Designing an antibody against a DUF2750 domain-containing protein

A lone phenylalanine lies on a strand at this site, beside a helical surface where glutamates mix with leucines, valines and alanines. The target is a DUF2750 domain-containing protein from Aeromonadales, and the binder is an antibody Fv. All structures here are modeled, and every binding outcome is predicted from them rather than measured.

Target sequence: MSDSHQQDYQRFLDEVTANHVMWGVRFGEEWVVCDSSEFEDTEVMPVWSTEAEAKAQCIDEWAEYIPFEISLAEFLEVWVEDMSEDGVRIGPNWDEDLDGVELDVLELVKALA

Starting antibody: VH: QVQLQQPGTDLVKPGASVKLSCKASGYTYPNYFIHWVKQRPGQGLEWIGNIWTLVDKTNQNEKFKNKATLTVDKSSSTAYMHLSSLTSEDSAVYYCAILRPRYDYWGQGTTLTVSS VL: DIVMTQSQKFMSTSVGDRVSVTCKASQNVNKYVAWYQQKPGQSPKALIYSASTRASGVPDRFTGSGSGTDFTLTISDVQSEDLTEYFCEQLYNLLYTFGGGTKLEIK

Predicted structure:
């Protein structure tokens, strides 16, 4: 894990805590998920602390996708439960190459507290 | 299925304290909030605060920070609200709730009467 | 604190009418507003979340709209059971607040 990825993760925590929103990328009702780099048969949902960063990912195979807002309250009360049930991990503030910190969603919840 | 069970009434004297309970059953997910809401007779709803069950952290209306203390006992799935230094202004129905965006669960409320 | 204001405490309407209940936030809360219905002697019940999405089991005659600071709950084809009280609530941050409530009464 690089120092820049850890800095991106810390920025995610700071900005989401300050602004109360995060952003995924969605087409219709389908959210972007990626394969885990750490575990087999495991998906990771990338999320960003700004709309601009999420929008920057809407290229190539995701060109028809749009940035979509998730409030911190909705994330904590709904998304965490759904992701935990599905075994989906979370990837906060991944870079242009979709590299970054990957963690269990309940670990992110504790860090946001 | 999911139920929040609250005692129906409680009668207390001014200056005393009371501990209101809210037992959750049928809700098994580890990360949720128990909200507490006050409603005086003929008045609207007033959010007191909540407790975040995963991390035992509270968010609280500033108006109530010296009046109400929120706790949870995870082993019994029971949330508690301790109200101190009771006055007639504390006479109200107190609801506990799980407030999910798509659906919500509310207790039936505890009617607290502070006799003057 | 984010203040949620329902400027009309009472509104008169008739069965079959269309009525709109308004709610104003003291700052931008994006779409993070819910609407609740409360019948006398009962606990509140969610009708709308995220400004415009109906909660499970809520009839189509209830619609929500707005974003930012101005929000509206509209009831089309008012039924007699709808003549009760409605509250907005902001869920923008973890310090939730309710509006003062609006009671719908028969005209």
């Amino acid at each position: 894990m690089s120092d820049s990825h850890q800095q991106d993760y810390q920025r995610f925590l700071d900005e989401v805590t300050a602004n109360h929103v995060m952003w995924g990328v969605r087409f219709g009702e389908e959210w972007v998920v990626c394969d885990s780099s750490e575990f087999e048969d495991t998906e990771v949902m990338p999320v960003w602390s700004t709309e601009a960063e999420a929008k920057a990912q809407c290229i190539d195979e995701w060109a028809e996708y749009i940035p979509f807002e998730i409030s911190l309250a909705e994330f904590l009360e709904v998304w965490v439960e759904d992701m935990s049930e599905d075994g989906v991990r979370i990837g906060p503030n991944w870079d242009e190459d979709l590299d970054g910190v990957e963690l269990d969603v309940l670990e992110l919840v504790k860090a946001l507290a | 299925q999911v139920q929040l069970q609250q005692p129906g009434t409680d009668l207390v004297k001014p200056g005393a304290s009371v501990k209101l309970s809210c037992k959750a059953s049928g809700y098994t997910y580890p990360n949720y909030f128990i909200h507490w809401v006050k409603q005086r007779p003929g008045q609207g709803l007033e959010w007191i605060g909540n407790i975040w069950t995963l991390v035992d952290k509270t968010n609280q209306n500033e108006k109530f920070k010296n009046k109400a203390t929120l706790t949870v006992d995870k082993s019994s799935s029971t949330a508690y609200m301790h109200l101190s230094s009771l006055t007639s202004e504390d006479s109200a129905v107190y609801y506990c709730a799980i407030l999910r965006p798509r659906y919500d669960y509310w207790g039936q409320g505890t009617t607290l009467t502070v006799s003057s | 604190d984010i203040v949620m204001t329902q400027s009309q405490k009472f509104m008169s309407t008739s069965v079959g009418d269309r009525v709109s209940v308004t709610c104003k936030a003291s700052q931008n809360v994006n779409k993070y507003v819910a609407w609740y219905q409360q019948k006398p002697g009962q606990s509140p019940k969610a009708l709308i979340y995220s400004a415009s999405t109906r909660a499970s089991g809520v009839p189509d005659r209830f619609t929500g709209s707005g974003s930012g600071t101005d929000f509206t709950l509209t009831i089309s084809d008012v039924q007699s059971e709808d003549l009760t009280e409605y509250f907005c609530e902001q869920l923008y941050n973890l310090l939730y607040t309710f509006g003062g409530g609006t009671k719908l009464e028969i005209k």

H: marks heavy-chain residues and L: light-chain residues, while target residues have no prefix. Numbering is sequential along each chain. Each mutant is built on and compared with the template, the best design so far.

1. L:Tyr92 in CDR-L3 only grazes Asn19 and His20. What follows from changing L:tyrosine 92 to leucine? The prediction is about level, and the template stays. Leucine brushes His20, Val21 and Ser71 through Ala73 without settling against them, so one loose fit seems to replace another.

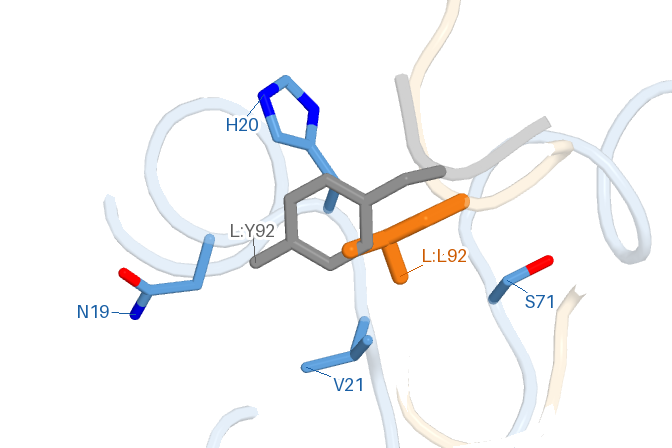
L:tyrosine 92 to leucine, with the old side chain in gray, the new one in orange, and target residues Asn19, His20, Val21 and Ser71 in blue. Only one of the repeated predictions is pictured each time, with dashes for its possible hydrogen bonds; the text goes by what most predictions agree on, which may be fewer bonds.

2. H:Leu99 in CDR-H3 makes slight contact with Glu77. How does H:leucine 99 to isoleucine fare? Predicted binding is essentially unchanged, and the mutation is not kept. Isoleucine is just as marginal to Glu77, which may explain why the branching matters little, although H:Lys57 loosens from Ala113.

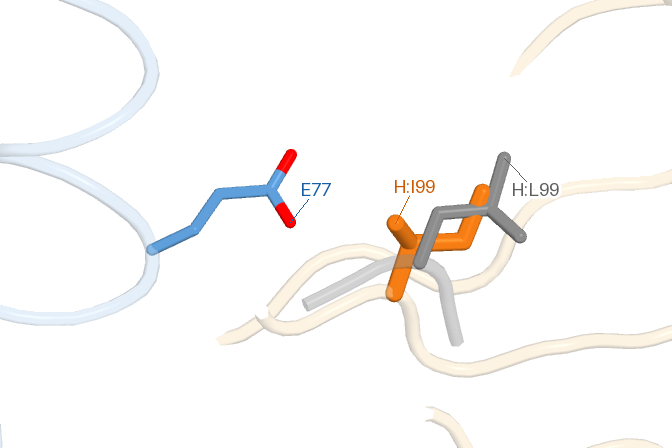
H:leucine 99 to isoleucine, shown with Glu77.

3. H:Arg100 in CDR-H3 forms a salt bridge with Glu81 and a hydrogen bond to the Glu77 backbone. What is the effect of H:arginine 100 to asparagine? The mutant comes out ahead in the prediction and becomes the template. Asparagine rests against Glu77 and Val78, while H:Arg102 gains a salt bridge with Asp82. The shorter side chain may fit closer to the helix and leave the acids to its neighbor.

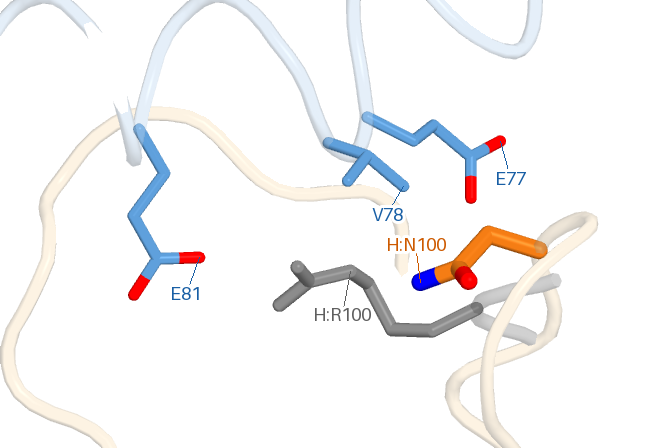
H:arginine 100 to asparagine, with Glu77, Val78 and Glu81.

4. L:Lys31 in CDR-L1 just reaches Phe68. Does L:lysine 31 to arginine make a difference? It is predicted to bind better and is carried forward. Arginine lies against Phe68, hydrogen-bonds to the Glu69 backbone and forms a salt bridge with Glu74. Its flat, charged guanidinium group can serve several partners at once, which apparently outweighs the contacts that H:Leu54 and H:Val55 lose with Val109 and Lys110.

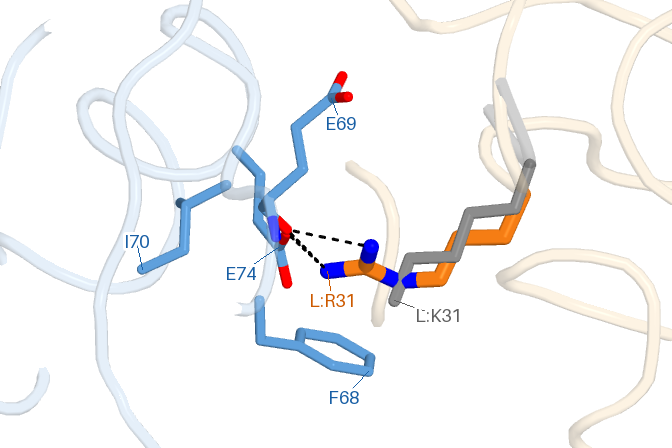
L:lysine 31 to arginine, with Phe68, Glu69, Ile70 and Glu74.

5. In CDR-H2, H:Trp52 covers Leu76, Val109 and Ala113, and H:Lys57 skims Ala113. H:Pro101 meets Glu74, and L:Leu91 grazes Ser71 and Ala73. What comes of combining H:tryptophan 52 to tyrosine, H:lysine 57 to isoleucine, H:proline 101 to phenylalanine and L:leucine 91 to asparagine? The set is computed to be favorable, and all four mutations enter the template.

H:Tyr52 keeps Val109 and hydrogen-bonds to the Leu76 backbone, which H:Asn31 releases. H:Ile57 settles on Ala113, H:Phe101 spreads over Ala73, Glu74, Glu77 and Val78, and L:Asn91 remains peripheral. H:Leu54 and H:Val55 regain their lost contacts, and H:Asn100 trades its packing for a hydrogen bond to the Glu77 backbone. Fuller coverage of the helices is a plausible cause, but no single mutation can be credited.

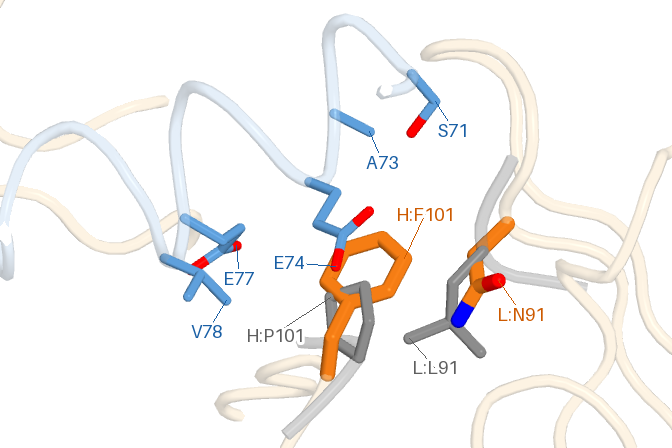
H:proline 101 to phenylalanine and L:leucine 91 to asparagine, with Ser71, Ala73, Glu74, Glu77 and Val78.

6. L:Tyr32 in CDR-L1 sits against Ser71 and Glu74, hydrogen-bonding to the backbone of the former and to the latter. How does L:tyrosine 32 to leucine compare? It comes out behind in the prediction and is dropped. Leucine has no polar group for those bonds and only skims both residues. L:Arg31 also loses Phe68 and the Glu69 backbone, suggesting that tyrosine helps position its neighbor.

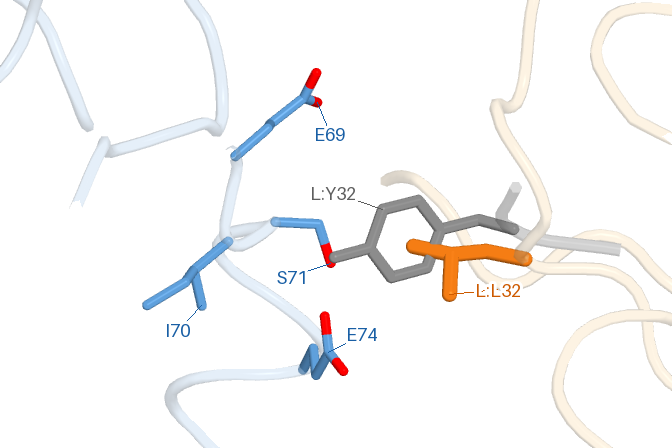
L:tyrosine 32 to leucine, with Glu69, Ile70, Ser71 and Glu74.

7. L:Arg31 engages Phe68, Glu69 and Glu74. What does L:arginine 31 to lysine do in the present template? The mutant is predicted to bind worse, so arginine stays. Lysine finds no lasting partner. Since both are positive, the difference probably lies in arginine's reach and its broad hydrogen-bonding tip.

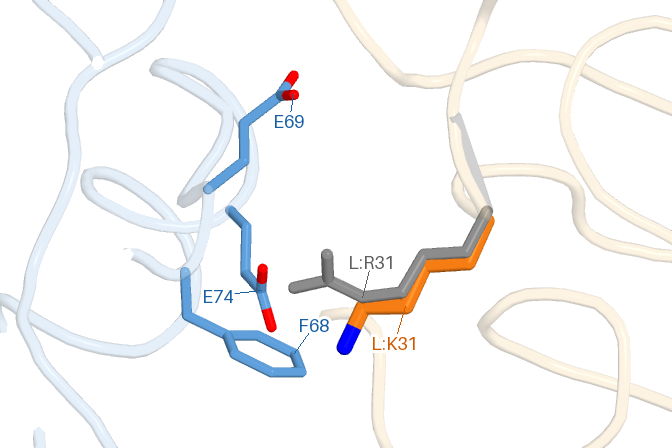
L:arginine 31 to lysine, with Phe68, Glu69 and Glu74.

8. L:Tyr32 spans Ser71 and Glu74 with its ring and hydroxyl. What happens with L:tyrosine 32 to serine? The mutant falls far behind in the prediction and is set aside. Serine only brushes Ser71, and L:Arg31, H:Leu54 and H:Arg102 all lose packing. A hydroxyl on so short a side chain presumably cannot reach where tyrosine's does.

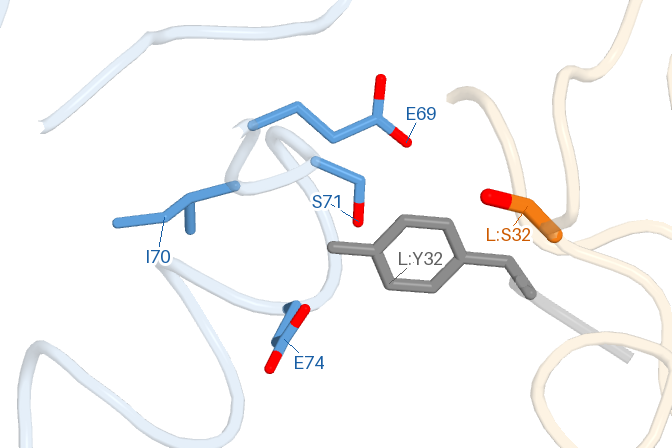
L:tyrosine 32 to serine, with Glu69, Ile70, Ser71 and Glu74.

9. In CDR-H1, H:Tyr29 rests on Glu81 and H:Phe33 on Leu76 and Glu77. H:Phe101 covers Ala73, Glu74, Glu77 and Val78, and L:Arg31 holds Phe68, Glu69 and Glu74. How do H:tyrosine 29 to proline, H:phenylalanine 33 to leucine, H:phenylalanine 101 to methionine and L:arginine 31 to leucine fare together? They are computed to be strongly unfavorable, and none is kept. H:Pro29 and H:Leu33 retain their partners, but H:Met101 holds only Ala73 and Glu74, and L:Leu31 disengages. Given mutant 7, losing the arginine probably contributes, though its share is unknown.

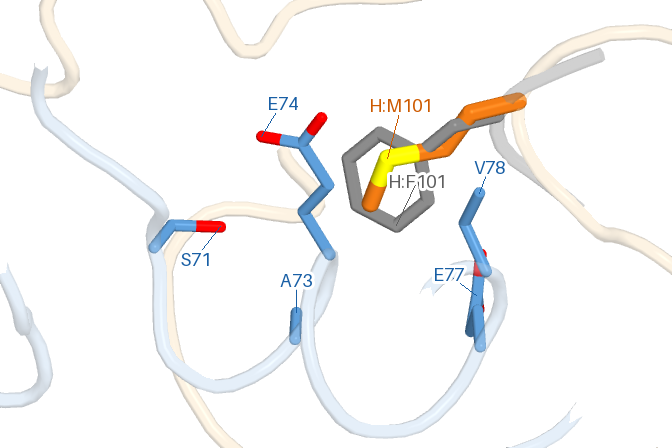
H:phenylalanine 101 to methionine, with Ser71, Ala73, Glu74, Glu77 and Val78.

10. H:Phe33 lies across Leu76 and Glu77. What is the result of H:phenylalanine 33 to tryptophan? It is predicted to bind worse, and the template stands. Tryptophan keeps both contacts and adds a hydrogen bond to the Leu76 backbone, so the local contacts do not explain the result. H:Leu54 and H:Val55 lose Val109 and Ala113, perhaps because the larger ring shifts CDR-H2.

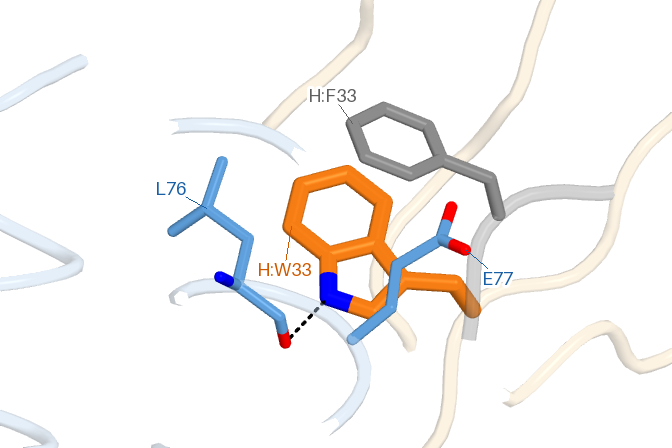
H:phenylalanine 33 to tryptophan, with Leu76 and Glu77.

11. L:Tyr92 now rests against Val21 and Glu69 and hydrogen-bonds to Glu69. How does L:tyrosine 92 to phenylalanine turn out? The mutation is computed to be unfavorable and is discarded. Phenylalanine keeps only Val21, and L:Tyr32 switches from Glu74 to Glu69. The hydroxyl appears to matter here, whereas in mutant 1 the tyrosine had no bond to Glu69 to lose.

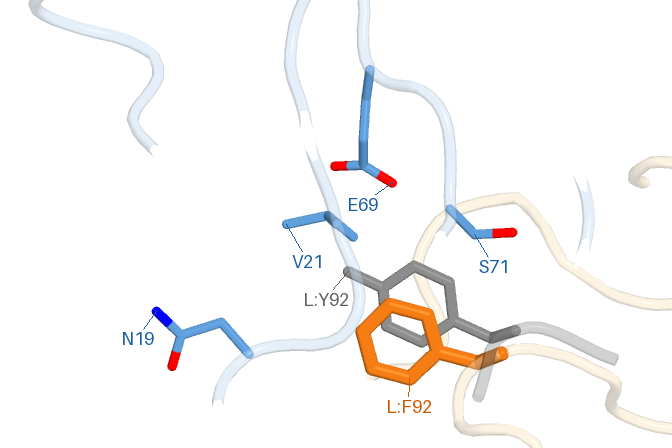
L:tyrosine 92 to phenylalanine, with Asn19, Val21, Glu69 and Ser71.

12. H:Phe33 and H:Phe101 cover the helix around Glu77, H:Asp56 has no stable partner, and L:Asn30 hydrogen-bonds to Glu69. What follows from H:phenylalanine 33 to leucine, H:aspartate 56 to glycine, H:phenylalanine 101 to methionine and L:asparagine 30 to histidine? The mutant is predicted to bind much worse and goes no further. H:Leu33 loses Leu76, H:Met101 loses Glu77, and H:Gly56 stays unengaged. Neither L:His30 nor L:Tyr92 bonds to Glu69. Thinner packing and lost hydrogen bonds may both contribute.

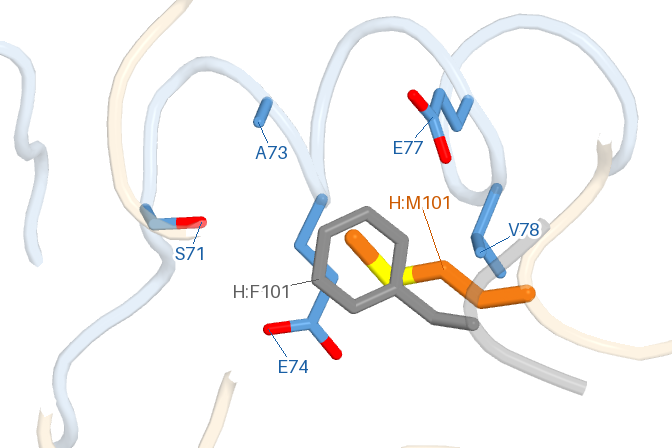
H:phenylalanine 101 to methionine, seen against Ser71, Ala73, Glu74, Glu77 and Val78.

13. H:Tyr29 contacts Glu81, H:Tyr32 has no regular partner, H:Ile57 meets Ala113, and L:Leu94 lies on Leu72 and Ala73. What is the net effect of H:tyrosine 29 to aspartate, H:tyrosine 32 to lysine, H:isoleucine 57 to glycine and L:leucine 94 to phenylalanine? The combination comes out behind in the prediction and is not adopted. H:Lys32 gains a salt bridge with Glu81, and L:Phe94 extends to Leu76. However, H:Asp29 puts a negative charge beside Glu81 and H:Gly57 gives up Ala113, which may outweigh those gains.

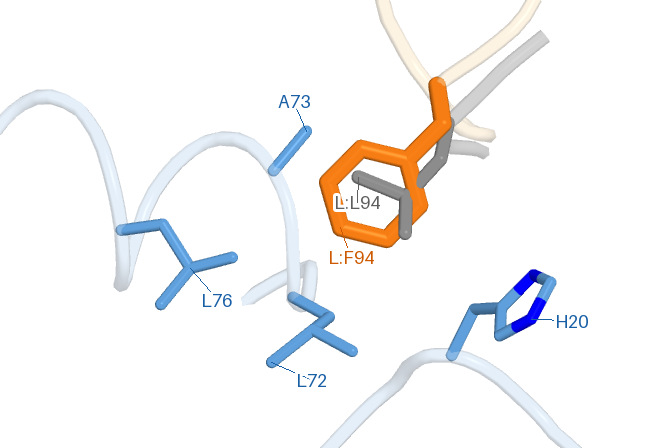
L:leucine 94 to phenylalanine, with His20, Leu72, Ala73 and Leu76.

14. L:Tyr32 bonds to Glu74 and the Ser71 backbone. Where does L:tyrosine 32 to threonine land? It is computed to be very unfavorable, so tyrosine remains. Threonine makes only faint contact with Ser71, and the heavy chain loses packing at Glu81, Val109 and Ala113. Like serine, it is probably too short to bridge the gap.

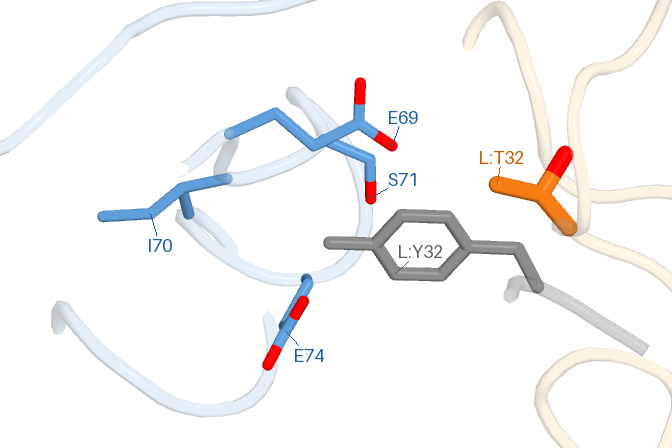
L:tyrosine 32 to threonine, with Glu69, Ile70, Ser71 and Glu74.

15. H:Asn31 grazes Leu106, and H:Tyr52 holds Val109 and the Leu76 backbone. H:Arg102 touches Val78 and pairs with Glu81 and Asp82, while L:Tyr92 holds Val21 and Glu69. What comes of H:asparagine 31 to phenylalanine, H:tyrosine 52 to tryptophan, H:arginine 102 to isoleucine and L:tyrosine 92 to methionine? The mutant is predicted to bind far worse and is dropped. H:Phe31 reaches Glu81 and Ser84, and H:Trp52 covers Leu76, Val80 and Val109 without the backbone bond. H:Ile102 keeps only Val78, and L:Met92 just brushes His20. Added hydrophobic bulk seems a poor exchange for these salt bridges and hydrogen bonds.

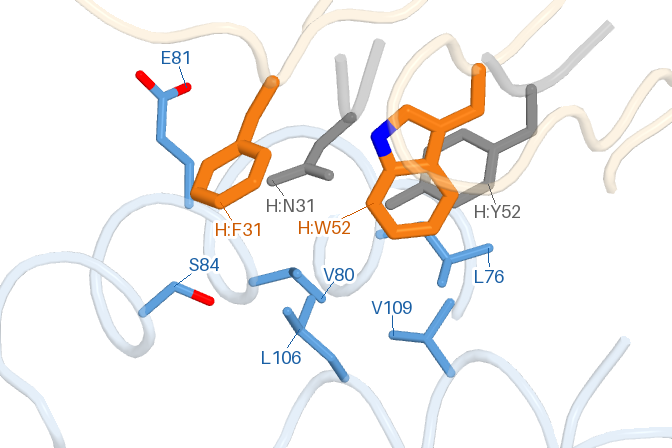
H:tyrosine 52 to tryptophan and H:asparagine 31 to phenylalanine, with Leu76, Val80, Glu81, Ser84, Leu106 and Val109.

16. H:Phe101 spans Ala73 to Val78, H:Arg102 pairs with Glu81 and Asp82, L:Asn91 skims Ser71 and Ala73, and L:Tyr92 holds Val21 and Glu69. How do H:phenylalanine 101 to methionine, H:arginine 102 to lysine, L:asparagine 91 to phenylalanine and L:tyrosine 92 to arginine compare? The prediction puts them behind, and the template is unchanged. L:Arg92 forms a salt bridge with Glu69 and bonds to Ser71 through backbone, while L:Phe91 stays marginal. H:Met101 loses Ala73 and Glu77, and H:Lys102 loses Glu81. The weaker grip of CDR-H3 may be responsible, though the mutations cannot be separated.

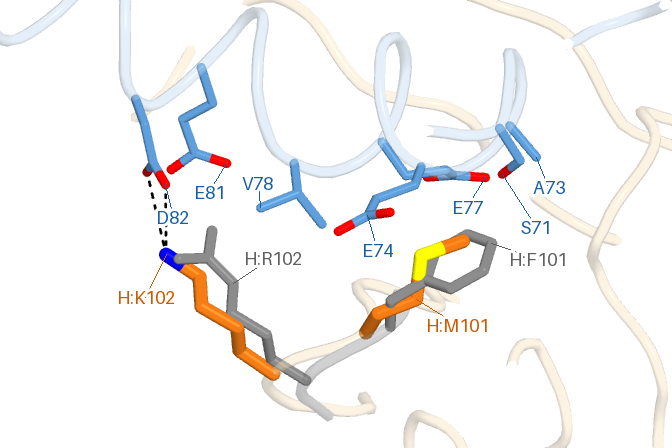
H:phenylalanine 101 to methionine and H:arginine 102 to lysine, with Ser71, Ala73, Glu74, Glu77, Val78, Glu81 and Asp82.

17. L:Tyr32 both contacts and hydrogen-bonds to Ser71 and Glu74. What about L:tyrosine 32 to tryptophan? It comes out far behind in the prediction and is not retained. Tryptophan lies against Ile70, Ser71 and Glu74 but makes neither hydrogen bond, and L:Tyr92 loses its packing against Glu69. Together with the leucine, serine and threonine mutants, this suggests a need for both tyrosine's ring and its precisely placed hydroxyl.

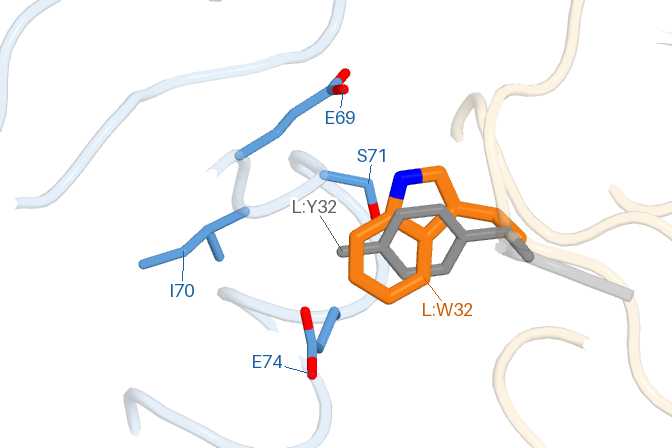
L:tyrosine 32 to tryptophan, with Glu69, Ile70, Ser71 and Glu74.

18. H:Ile57 rests on Ala113, the last residue of the target sequence. What does H:isoleucine 57 to tryptophan bring? Predicted binding is about the same, so isoleucine stays. Tryptophan reaches Leu72, Leu76 and Leu112 as well as Ala113. The position evidently has room, but the contacts do not explain why wider coverage brings no gain.

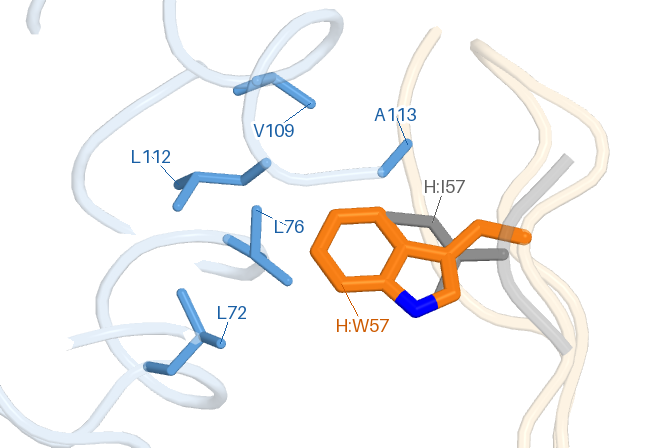
H:isoleucine 57 to tryptophan, with Leu72, Leu76, Val109, Leu112 and Ala113.

The best design overall is mutant 5, which is predicted to bind far better than the starting antibody and has a confidently modeled interface. It carries the new residues H:Tyr52, H:Ile57, H:Asn100, H:Phe101, L:Arg31 and L:Asn91.

Final antibody: VH: QVQLQQPGTDLVKPGASVKLSCKASGYTYPNYFIHWVKQRPGQGLEWIGNIYTLVDITNQNEKFKNKATLTVDKSSSTAYMHLSSLTSEDSAVYYCAILNFRYDYWGQGTTLTVSS VL: DIVMTQSQKFMSTSVGDRVSVTCKASQNVNRYVAWYQQKPGQSPKALIYSASTRASGVPDRFTGSGSGTDFTLTISDVQSEDLTEYFCEQNYNLLYTFGGGTKLEIK

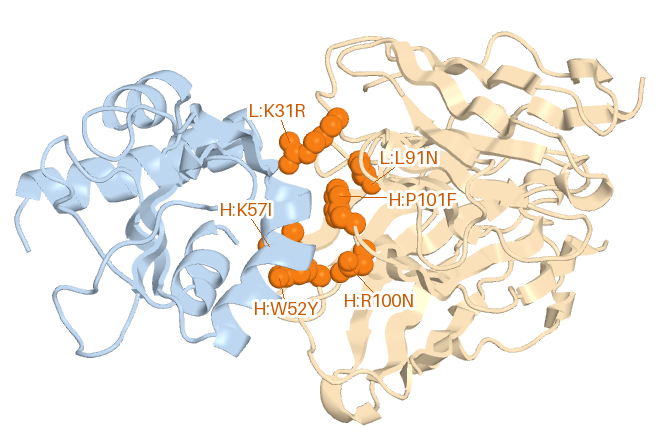
The whole final complex, with the target in pale blue, the binder in pale orange and side chains that differ from the start as orange spheres.

Around Phe68, Glu69, Ser71 and Glu74, the predictions favor side chains that both pack and donate hydrogen bonds. The clearest preferences are arginine at L:31, tyrosine at L:32 and, once it reaches Glu69, tyrosine at L:92.

Along the helix from Ala73 to Asp82, they favor phenylalanine over tryptophan at H:33 and asparagine over arginine at H:100. H:Phe101 covers this helix, H:Arg102 pairs with Glu81 and Asp82, and H:Tyr52 bonds to the Leu76 backbone. Nonpolar residues at H:54, H:55 and H:57 meet Val109, Lys110 and Ala113. Support for H:Phe101, H:Arg102 and H:Tyr52 comes only from combined mutations, and H:54 and H:55 were never varied.

The predictions argue against shrinking or enlarging L:Tyr32, substituting lysine for L:Arg31, and removing hydroxyls that bond to the glutamates. Less certainly, they disfavor an acid beside Glu81 and trading salt bridges for hydrophobic bulk. They favor a matched shape with well-placed polar groups over contact area alone.